# A minibinder against excinuclease ABC subunit C

The target, bacterial excinuclease ABC subunit C (possibly a single domain): MERNPIVYILASAKHGTLYIGVTSNLAKRLHEHREGLIKGFTSRYGLTRLVHFESFEDMTSAILREKQLKKWRRDWKLNLIEATNPSWIDLAEGLGLGTAIPQR

The starting minibinder, 84 residues long: SLVDGLVDRINDSFVNSLQSIEYERGPISKSLLDELSDLQKREAVKKAKEYVASGKDKSLEAQQEFVDKLTDELIEIVEKKLSQ

A model of the two together, with the target as the first chain:
């Protein structure tokens, strides 16, 4: 694995339902979410838009941050997203990951 | 212990998903929340012990994949109960 771990937030739409995750392979993980390969919550609510991400040097640090964010109130999560992405654009396109098939 | 750490992470993920479900569907009754909490705890302990005892990869990346998969399975059960 040559990639830094990522803590990420998916949204169904601007101000929609949120999902917080951590992964060492964001491209693979986004593909799984978008193609409905992961059962349960994300496929049911169409959680496919990458609205926020944070890179880390190691998985331990990423997991700790993910735990912190999962305990936050919704309003705090919205403020975090809007600090850098007020329009809630899908950040995956800027990363070259597309909307349907991950670049990786 | 590794089991205890995994159970804690599964619980955190499960609670986070329940909050989003309540945002979409409205509050879940206390009696149902208690039932779902008990189910999650029993399944998390059982599955974490099986995972730790297995010969499967125990890297942090593999652990996260295990946590994600089990959380998704537990939430699928929640969704089915909510639709009854």
């Amino acid at each position: 694995m040559e990639r830094n771990p990522i803590v990420y937030i998916l949204a169904s739409a601007k101000h929609g339902t949120l999902y917080i995750g951590v992964t060492s392979n964001l491209a693979k993980r986004l593909h799984e979410h978008r193609e409905g390969l992961i059962k349960g919550f994300t496929s049911r609510y169409g959680l496919t838009r990458l609205v926020h991400f944070e890179s880390f040097e190691d998985m331990t640090s990423a997991i700790l941050r993910e735990k912190q964010l999962k305990k936050w109130r919704r309003d705090w999560k919205l403020n975090l997203i809007e600090a850098t992405n007020p329009s809630w654009i899908d950040l995956a396109e800027g990363l070259g990951l597309g909307t349907a098939i991950p670049q990786r | 212990s590794l089991v205890d750490g995994l159970v804690d992470r599964i619980n955190d993920s499960f609670v986070n998903s329940l909050q989003s479900i309540e945002y979409e569907r409205g509050p879940i009754s206390k009696s149902l929340l208690d039932e779902l909490s008990d189910l999650q705890k029993r399944e998390a302990v059982k599955k974490a012990k099986e995972y730790v005892a297995s010969g499967k990869d125990k890297s942090l990346e593999a652990q996260q994949e295990f946590v994600d998969k089990l959380t998704d399975e537990l939430i699928e059960i929640v969704e089915k109960k909510l639709s009854q």

The site on the target combines nonpolar residues (Val22, Phe41, Met59, Ile63) with many basic ones (Arg29, Arg44, Lys67, Lys70, Arg74, Lys77). The binder meets it with helices 1 and 3. All structures and binding effects described here are computed, and none is measured. Every swap changes the binder, and each design is compared with the current lead, the best design up to that point.

## Helix 3 beside target Val22 and Met59

What does p.Gln64Phe do, given that Gln64 in helix 3 rests against target Val22 and Met59?

Predicted affinity decreases, and the starting design remains the current lead. The variant cannot be placed reliably on the target, so its contacts offer no explanation.

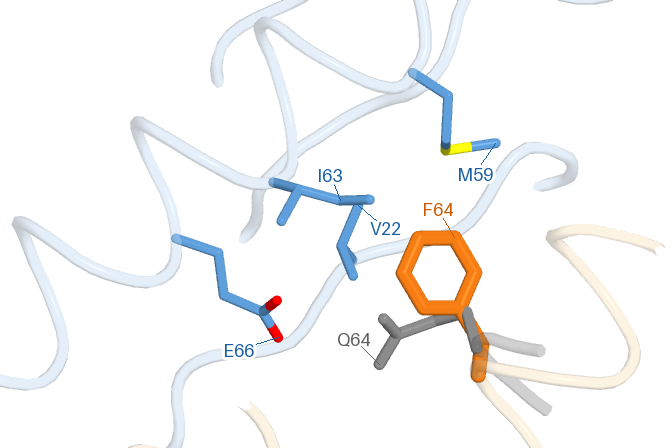
Close-up of p.Gln64Phe, with the old side chain gray, the new one orange, and target Val22, Met59, Ile63 and Glu66 blue. Only one of the repeated predictions is pictured each time, with dashes for its possible hydrogen bonds; the discussion ignores those that don't recur across predictions.

How does p.Leu60Phe fare one turn away, where Leu60 lies against target Met59?

Computed binding goes up, making this the current lead. Phe60 keeps target Met59 and adds Ile63, suggesting that the larger ring covers this nonpolar patch better. Elsewhere, binder Gln19 gains contacts with target Trp72 and Arg74, while binder Gln64 leaves Met59.

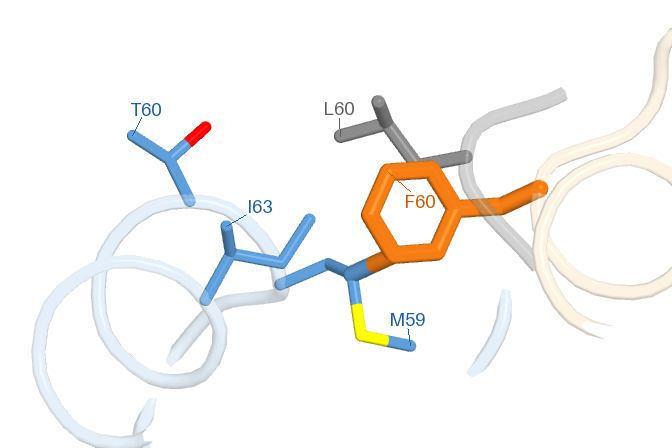
The p.Leu60Phe swap beside target Met59, Thr60 and Ile63.

With Phe60 in place and Gln64 touching only target Val22, what comes of p.Gln64Phe?

This design scores below the current lead. Phe64 reaches target Val22, Thr23, Met59 and Ile63, but the binder shifts and its Asp72 loses target Gly40. A rigid ring here may fit only at a cost to the wider interface.

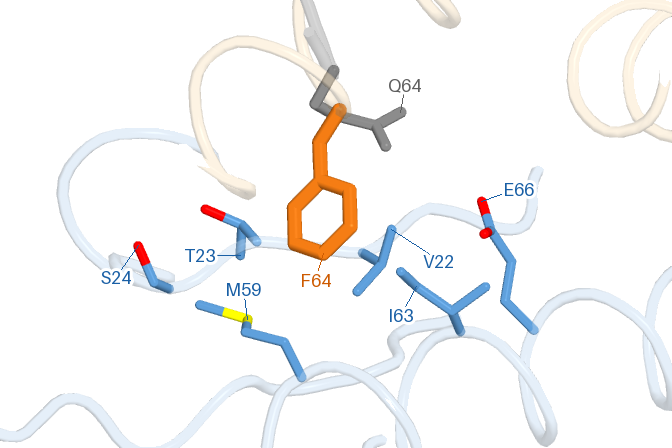
The p.Gln64Phe swap near target Val22, Thr23, Met59 and Ile63.

## Helix 1 and its surroundings

What follows from p.Asp12Tyr + p.Glu76Lys? Asp12 in helix 1 forms a salt bridge with target Lys67, while Glu76 in helix 3 only grazes target Arg44.

Predicted affinity increases greatly, and both swaps are carried forward. Tyr12 hydrogen-bonds to target Glu66 and lies against Glu66, Lys67 and Lys70, whose long carbon chains plausibly make a good bed for a ring. Lys76 packs against target Arg44 despite their like charges. Because the swaps come together, neither can take the credit alone.

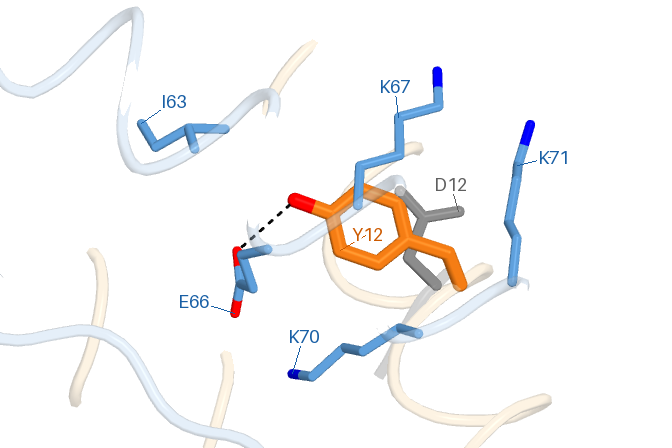
The p.Asp12Tyr swap among target Glu66, Lys67 and Lys70.

Binder Ile21, in helix 1, now just brushes target Phe41 and Tyr45. What is the effect of p.Ile21Tyr?

The swap is predicted to be harmful. Tyr21 hardly reaches target Tyr45, and binder Arg25 loses its hydrogen bond to that residue. Binder Glu79 and Ser13 also lose packing, so the ring seems to disturb other contacts while adding little.

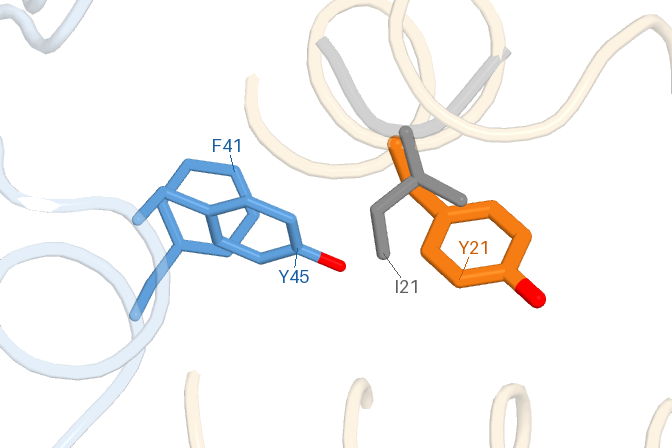
The p.Ile21Tyr swap next to target Phe41 and Tyr45.

What about p.Asn16His, where Asn16 in helix 1 leans on target Lys70 and hydrogen-bonds to Lys77?

Computed binding is essentially unchanged, and the current lead keeps Asn16. His16 preserves both contacts and adds packing and a backbone hydrogen bond with target Ile20. The contacts do not explain why these additions bring no gain.

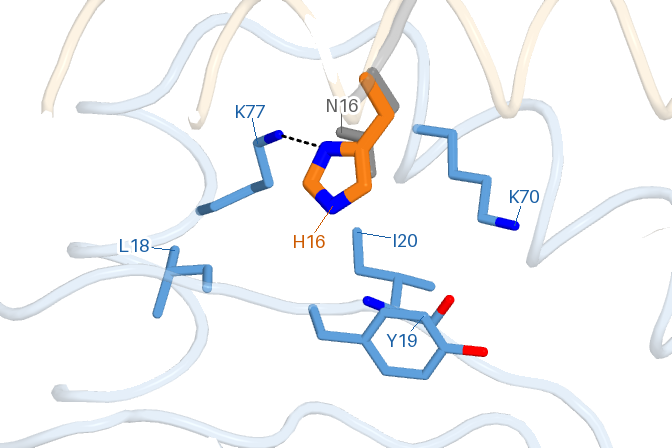
The p.Asn16His swap with target Ile20, Lys70 and Lys77.

How does p.Ser20Asp + p.Lys30Pro compare? Ser20 in helix 1 hydrogen-bonds to the backbone of target Leu18 and touches Phe41, whereas Lys30 in helix 2 has no lasting target contact.

The design scores far below the current lead and yields no dependable bound structure. Aspartate may be too large and charged for the serine's niche, and proline may break helix 2. Either or both could be responsible.

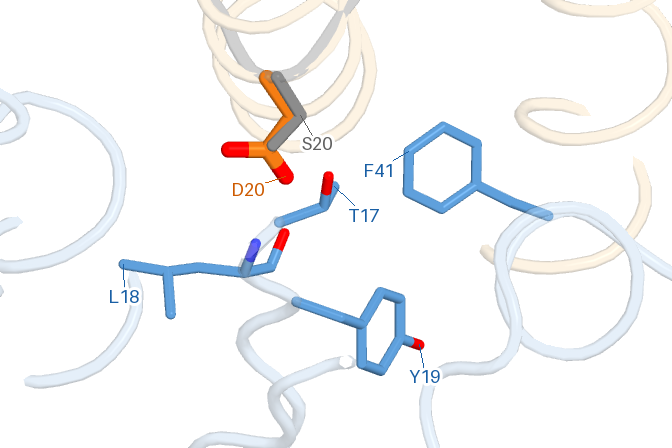
The p.Ser20Asp swap, overlaid on the earlier design's pose, near target Leu18 and Phe41.

## Around target Arg29, Phe41 and Arg44

What happens with p.Gln64Arg, which replaces the helix 3 glutamine resting on target Val22?

It is predicted to boost binding and joins the current lead. Arg64 keeps target Val22 and also lies against Arg29, while binder Phe60 gains target Pro5. Arginines can stack despite their shared charge, and a long, flexible side chain may settle here more easily than phenylalanine.

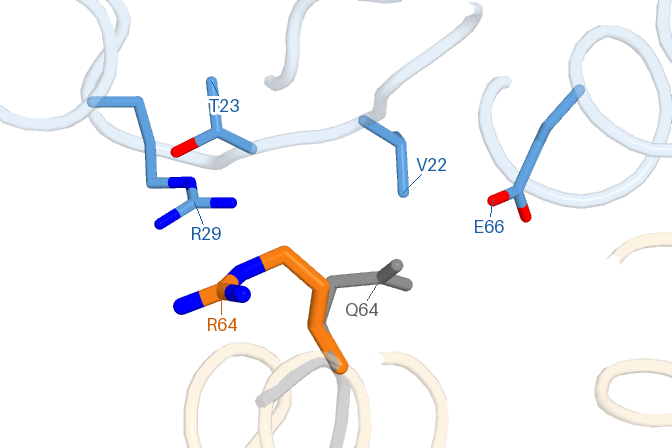
The p.Gln64Arg swap beside target Val22, Thr23 and Arg29.

Where does p.Glu24Gly + p.Glu79Lys take the design? Glu24 in helix 1 hydrogen-bonds to target Thr17 and touches Tyr45. Glu79 in helix 3 forms a salt bridge with target Arg44 and a hydrogen bond with Tyr45.

Computed binding goes down sharply, and the binder's placement becomes uncertain. Glycine removes a contacting side chain and may loosen the helix, while lysine would face a positive charge. This pair cannot separate the two effects.

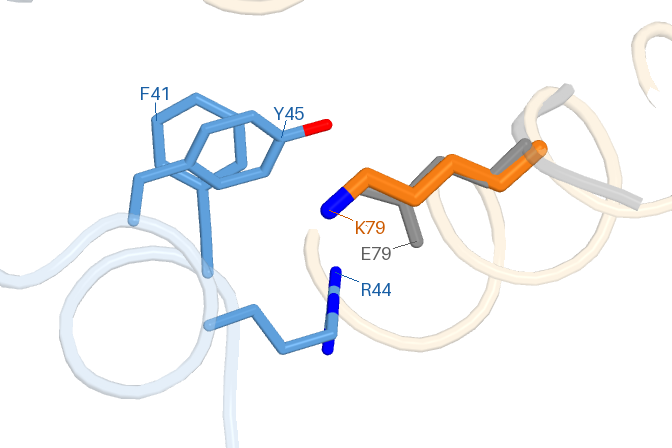
The p.Glu79Lys swap, superimposed on the earlier design's pose, with target Phe41, Arg44 and Tyr45.

In helix 1, Gln19 hydrogen-bonds to target Lys77 and the Trp72 backbone and lies along Arg74, while binder Ile21 now rests on target Phe41. What does p.Gln19Ser + p.Ile21Trp bring?

Predicted affinity decreases steeply, with no trustworthy model of the complex. Serine is probably too short for glutamine's bonds, and tryptophan, like tyrosine before it, may be too bulky at position 21.

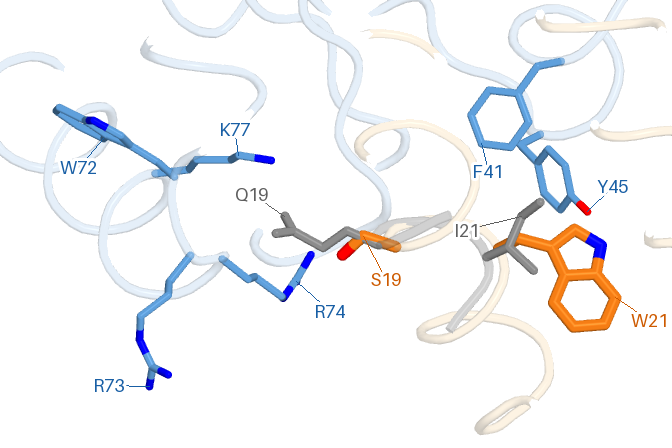
The p.Gln19Ser + p.Ile21Trp swaps with target Phe41, Trp72, Arg74 and Lys77.

Does p.Asp72His matter? Asp72 in helix 3 touches target Gly40, hydrogen-bonds to the Phe41 backbone and forms a salt bridge with Arg44.

The swap is predicted to be very harmful. His72 merely skims target Lys39, and binder Ile75 and Lys76 lose their hold on target Phe41 and Arg44, respectively. The small carboxylate appears to anchor this stretch of helix.

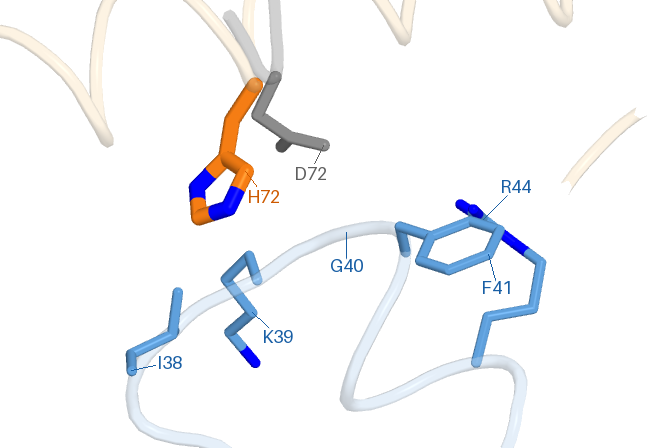
The p.Asp72His swap near target Lys39, Gly40, Phe41 and Arg44.

## Helix 1 from target Glu66 to Tyr45

What results from p.Tyr12Ser + p.Gln19Asp in helix 1? Tyr12 engages target Glu66, Lys67 and Lys70, and Gln19 engages target Trp72, Arg74 and Lys77.

Together they are predicted to diminish binding greatly. Ser12 touches target Lys67 and Lys71 but misses Glu66 and Lys70, and Asp19 has only faint contact with target Trp72 and Lys77. Both side chains may simply be too short, even though aspartate's charge suits its basic surroundings.

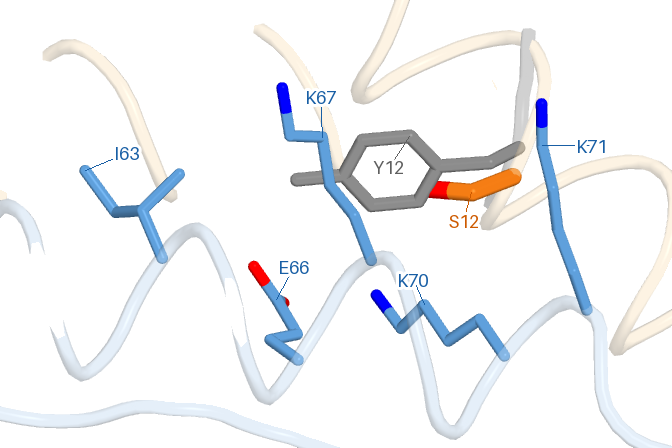
The p.Tyr12Ser swap among target Glu66, Lys67, Lys70 and Lys71.

And p.Tyr12Arg + p.Lys76Glu, replacing the tyrosine bonded to target Glu66 and the lysine lying against target Arg44?

This design scores far below the current lead. Glu76 gains a salt bridge with target Arg44, but Arg12 loses target Glu66 and Lys70 and sits against the positive Lys67 and Lys71. Losing the ring and adding repulsion may outweigh the new bridge, although neither swap is tested alone.

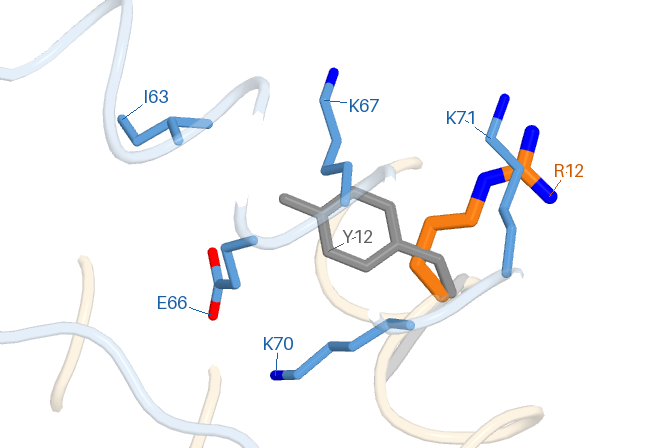
The p.Tyr12Arg swap beside target Glu66, Lys67, Lys70 and Lys71.

Arg25 in helix 1 hydrogen-bonds to target Tyr45. How does p.Arg25Lys turn out?

It is predicted to be harmless but offers no gain, so Arg25 stays. Lys25 scarcely meets target Tyr45, which suggests that the lost hydrogen bond contributes little.

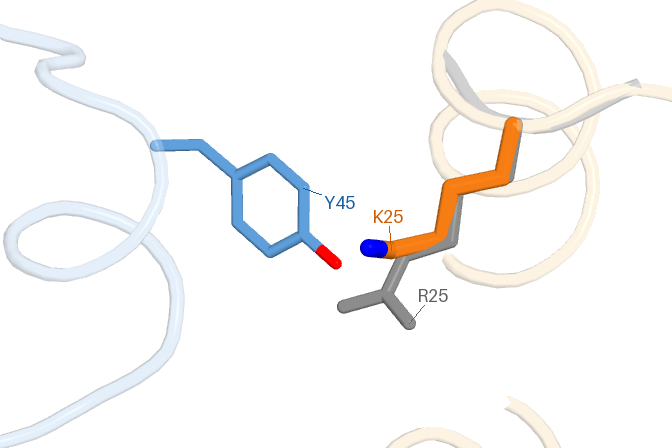
The p.Arg25Lys swap next to target Tyr45.

## The contact face of helix 3

What does p.Leu2Lys + p.Arg64Asp do? Leu2 in helix 1 has no regular target partner, while Arg64 lies against target Val22 and Arg29.

Computed binding goes down. Lys2 likewise makes no steady contact. Asp64 forms a salt bridge with target Arg29, but gives up Val22 and approaches the negative Glu66, while binder Phe60 loses target Pro5 and Thr23. Packing may matter more here than pairing charges, though an effect of Lys2 cannot be excluded.

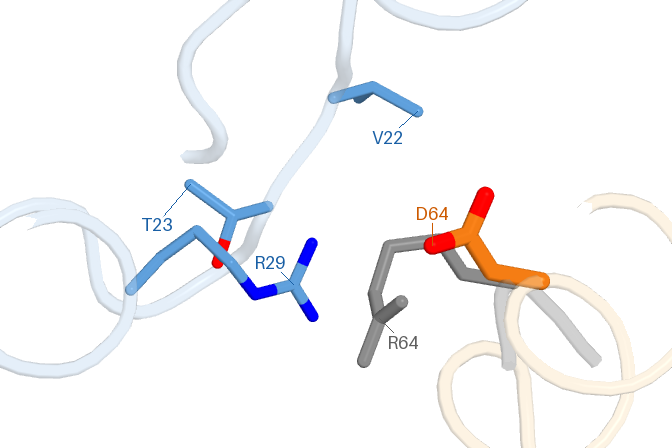
The p.Arg64Asp swap with target Val22, Thr23 and Arg29.

Binder Phe60 now touches target Pro5, Val22, Thr23, Ser24, Met59 and Ile63. What happens when p.Phe60Leu restores the original residue?

Predicted affinity decreases by a wide margin, and no reliable bound arrangement emerges. Leucine presumably fills this patch less completely, in agreement with the earlier gain from the opposite swap.

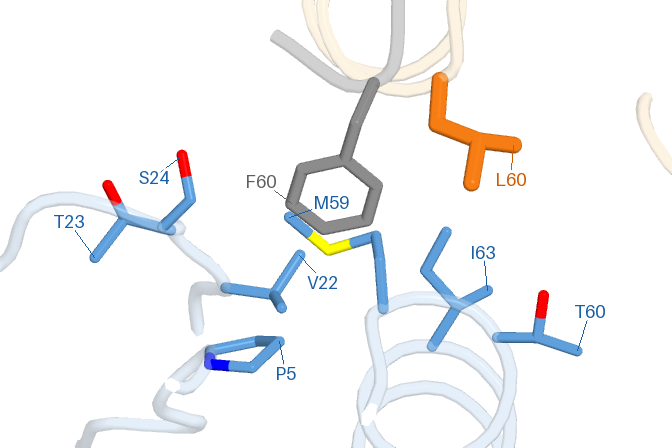
The p.Phe60Leu swap amid target Pro5, Val22, Met59 and Ile63.

What does p.Glu79Lys do by itself, given Glu79's bonds to target Arg44 and Tyr45?

It is predicted to diminish binding severely, leaving the binder's position unresolved. The likely cause is that attraction to target Arg44 becomes repulsion. This swap could account for the earlier result with p.Glu24Gly, so the importance of Glu24 remains open.

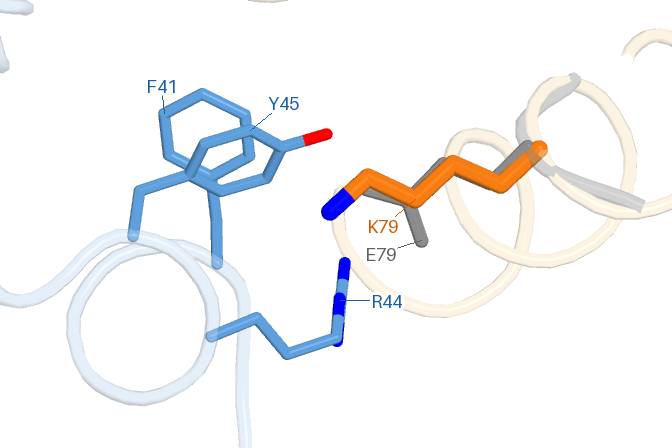
The p.Glu79Lys swap, placed on the earlier design's pose, beside target Phe41, Arg44 and Tyr45.

## The whole interface

The best design carries p.Asp12Tyr + p.Leu60Phe + p.Gln64Arg + p.Glu76Lys, and its predicted affinity is far above that of the starting binder.

Its sequence is: SLVDGLVDRINYSFVNSLQSIEYERGPISKSLLDELSDLQKREAVKKAKEYVASGKDKSFEAQREFVDKLTDELIKIVEKKLSQ

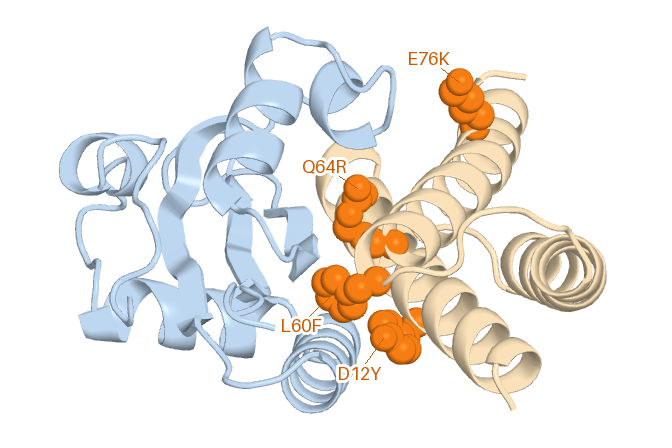
The final complex, with the target pale blue, the binder pale orange and the side chains that differ from the start as orange spheres.

The predictions most clearly favor three features on binder helix 3: phenylalanine at 60 to cover the patch around target Met59 and Ile63, and acidic side chains at 72 and 79 to pair with target Arg44. At binder position 64 they favor a long, flexible arginine reaching across target Val22 and Arg29.

On helix 1, they favor Tyr12 against target Glu66 and its neighboring lysines, with binder Gln19 and Ser20 hydrogen-bonding to the target backbone. That evidence, like the case for binder Lys76, comes only from paired swaps. Binder positions 16 and 25 tolerate histidine and lysine, respectively.

The predictions argue against phenylalanine at 64, large rings at 21, histidine at 72 and a positive charge at 79. An added contact or salt bridge does not by itself raise computed binding, so each swap is best judged together with what it displaces.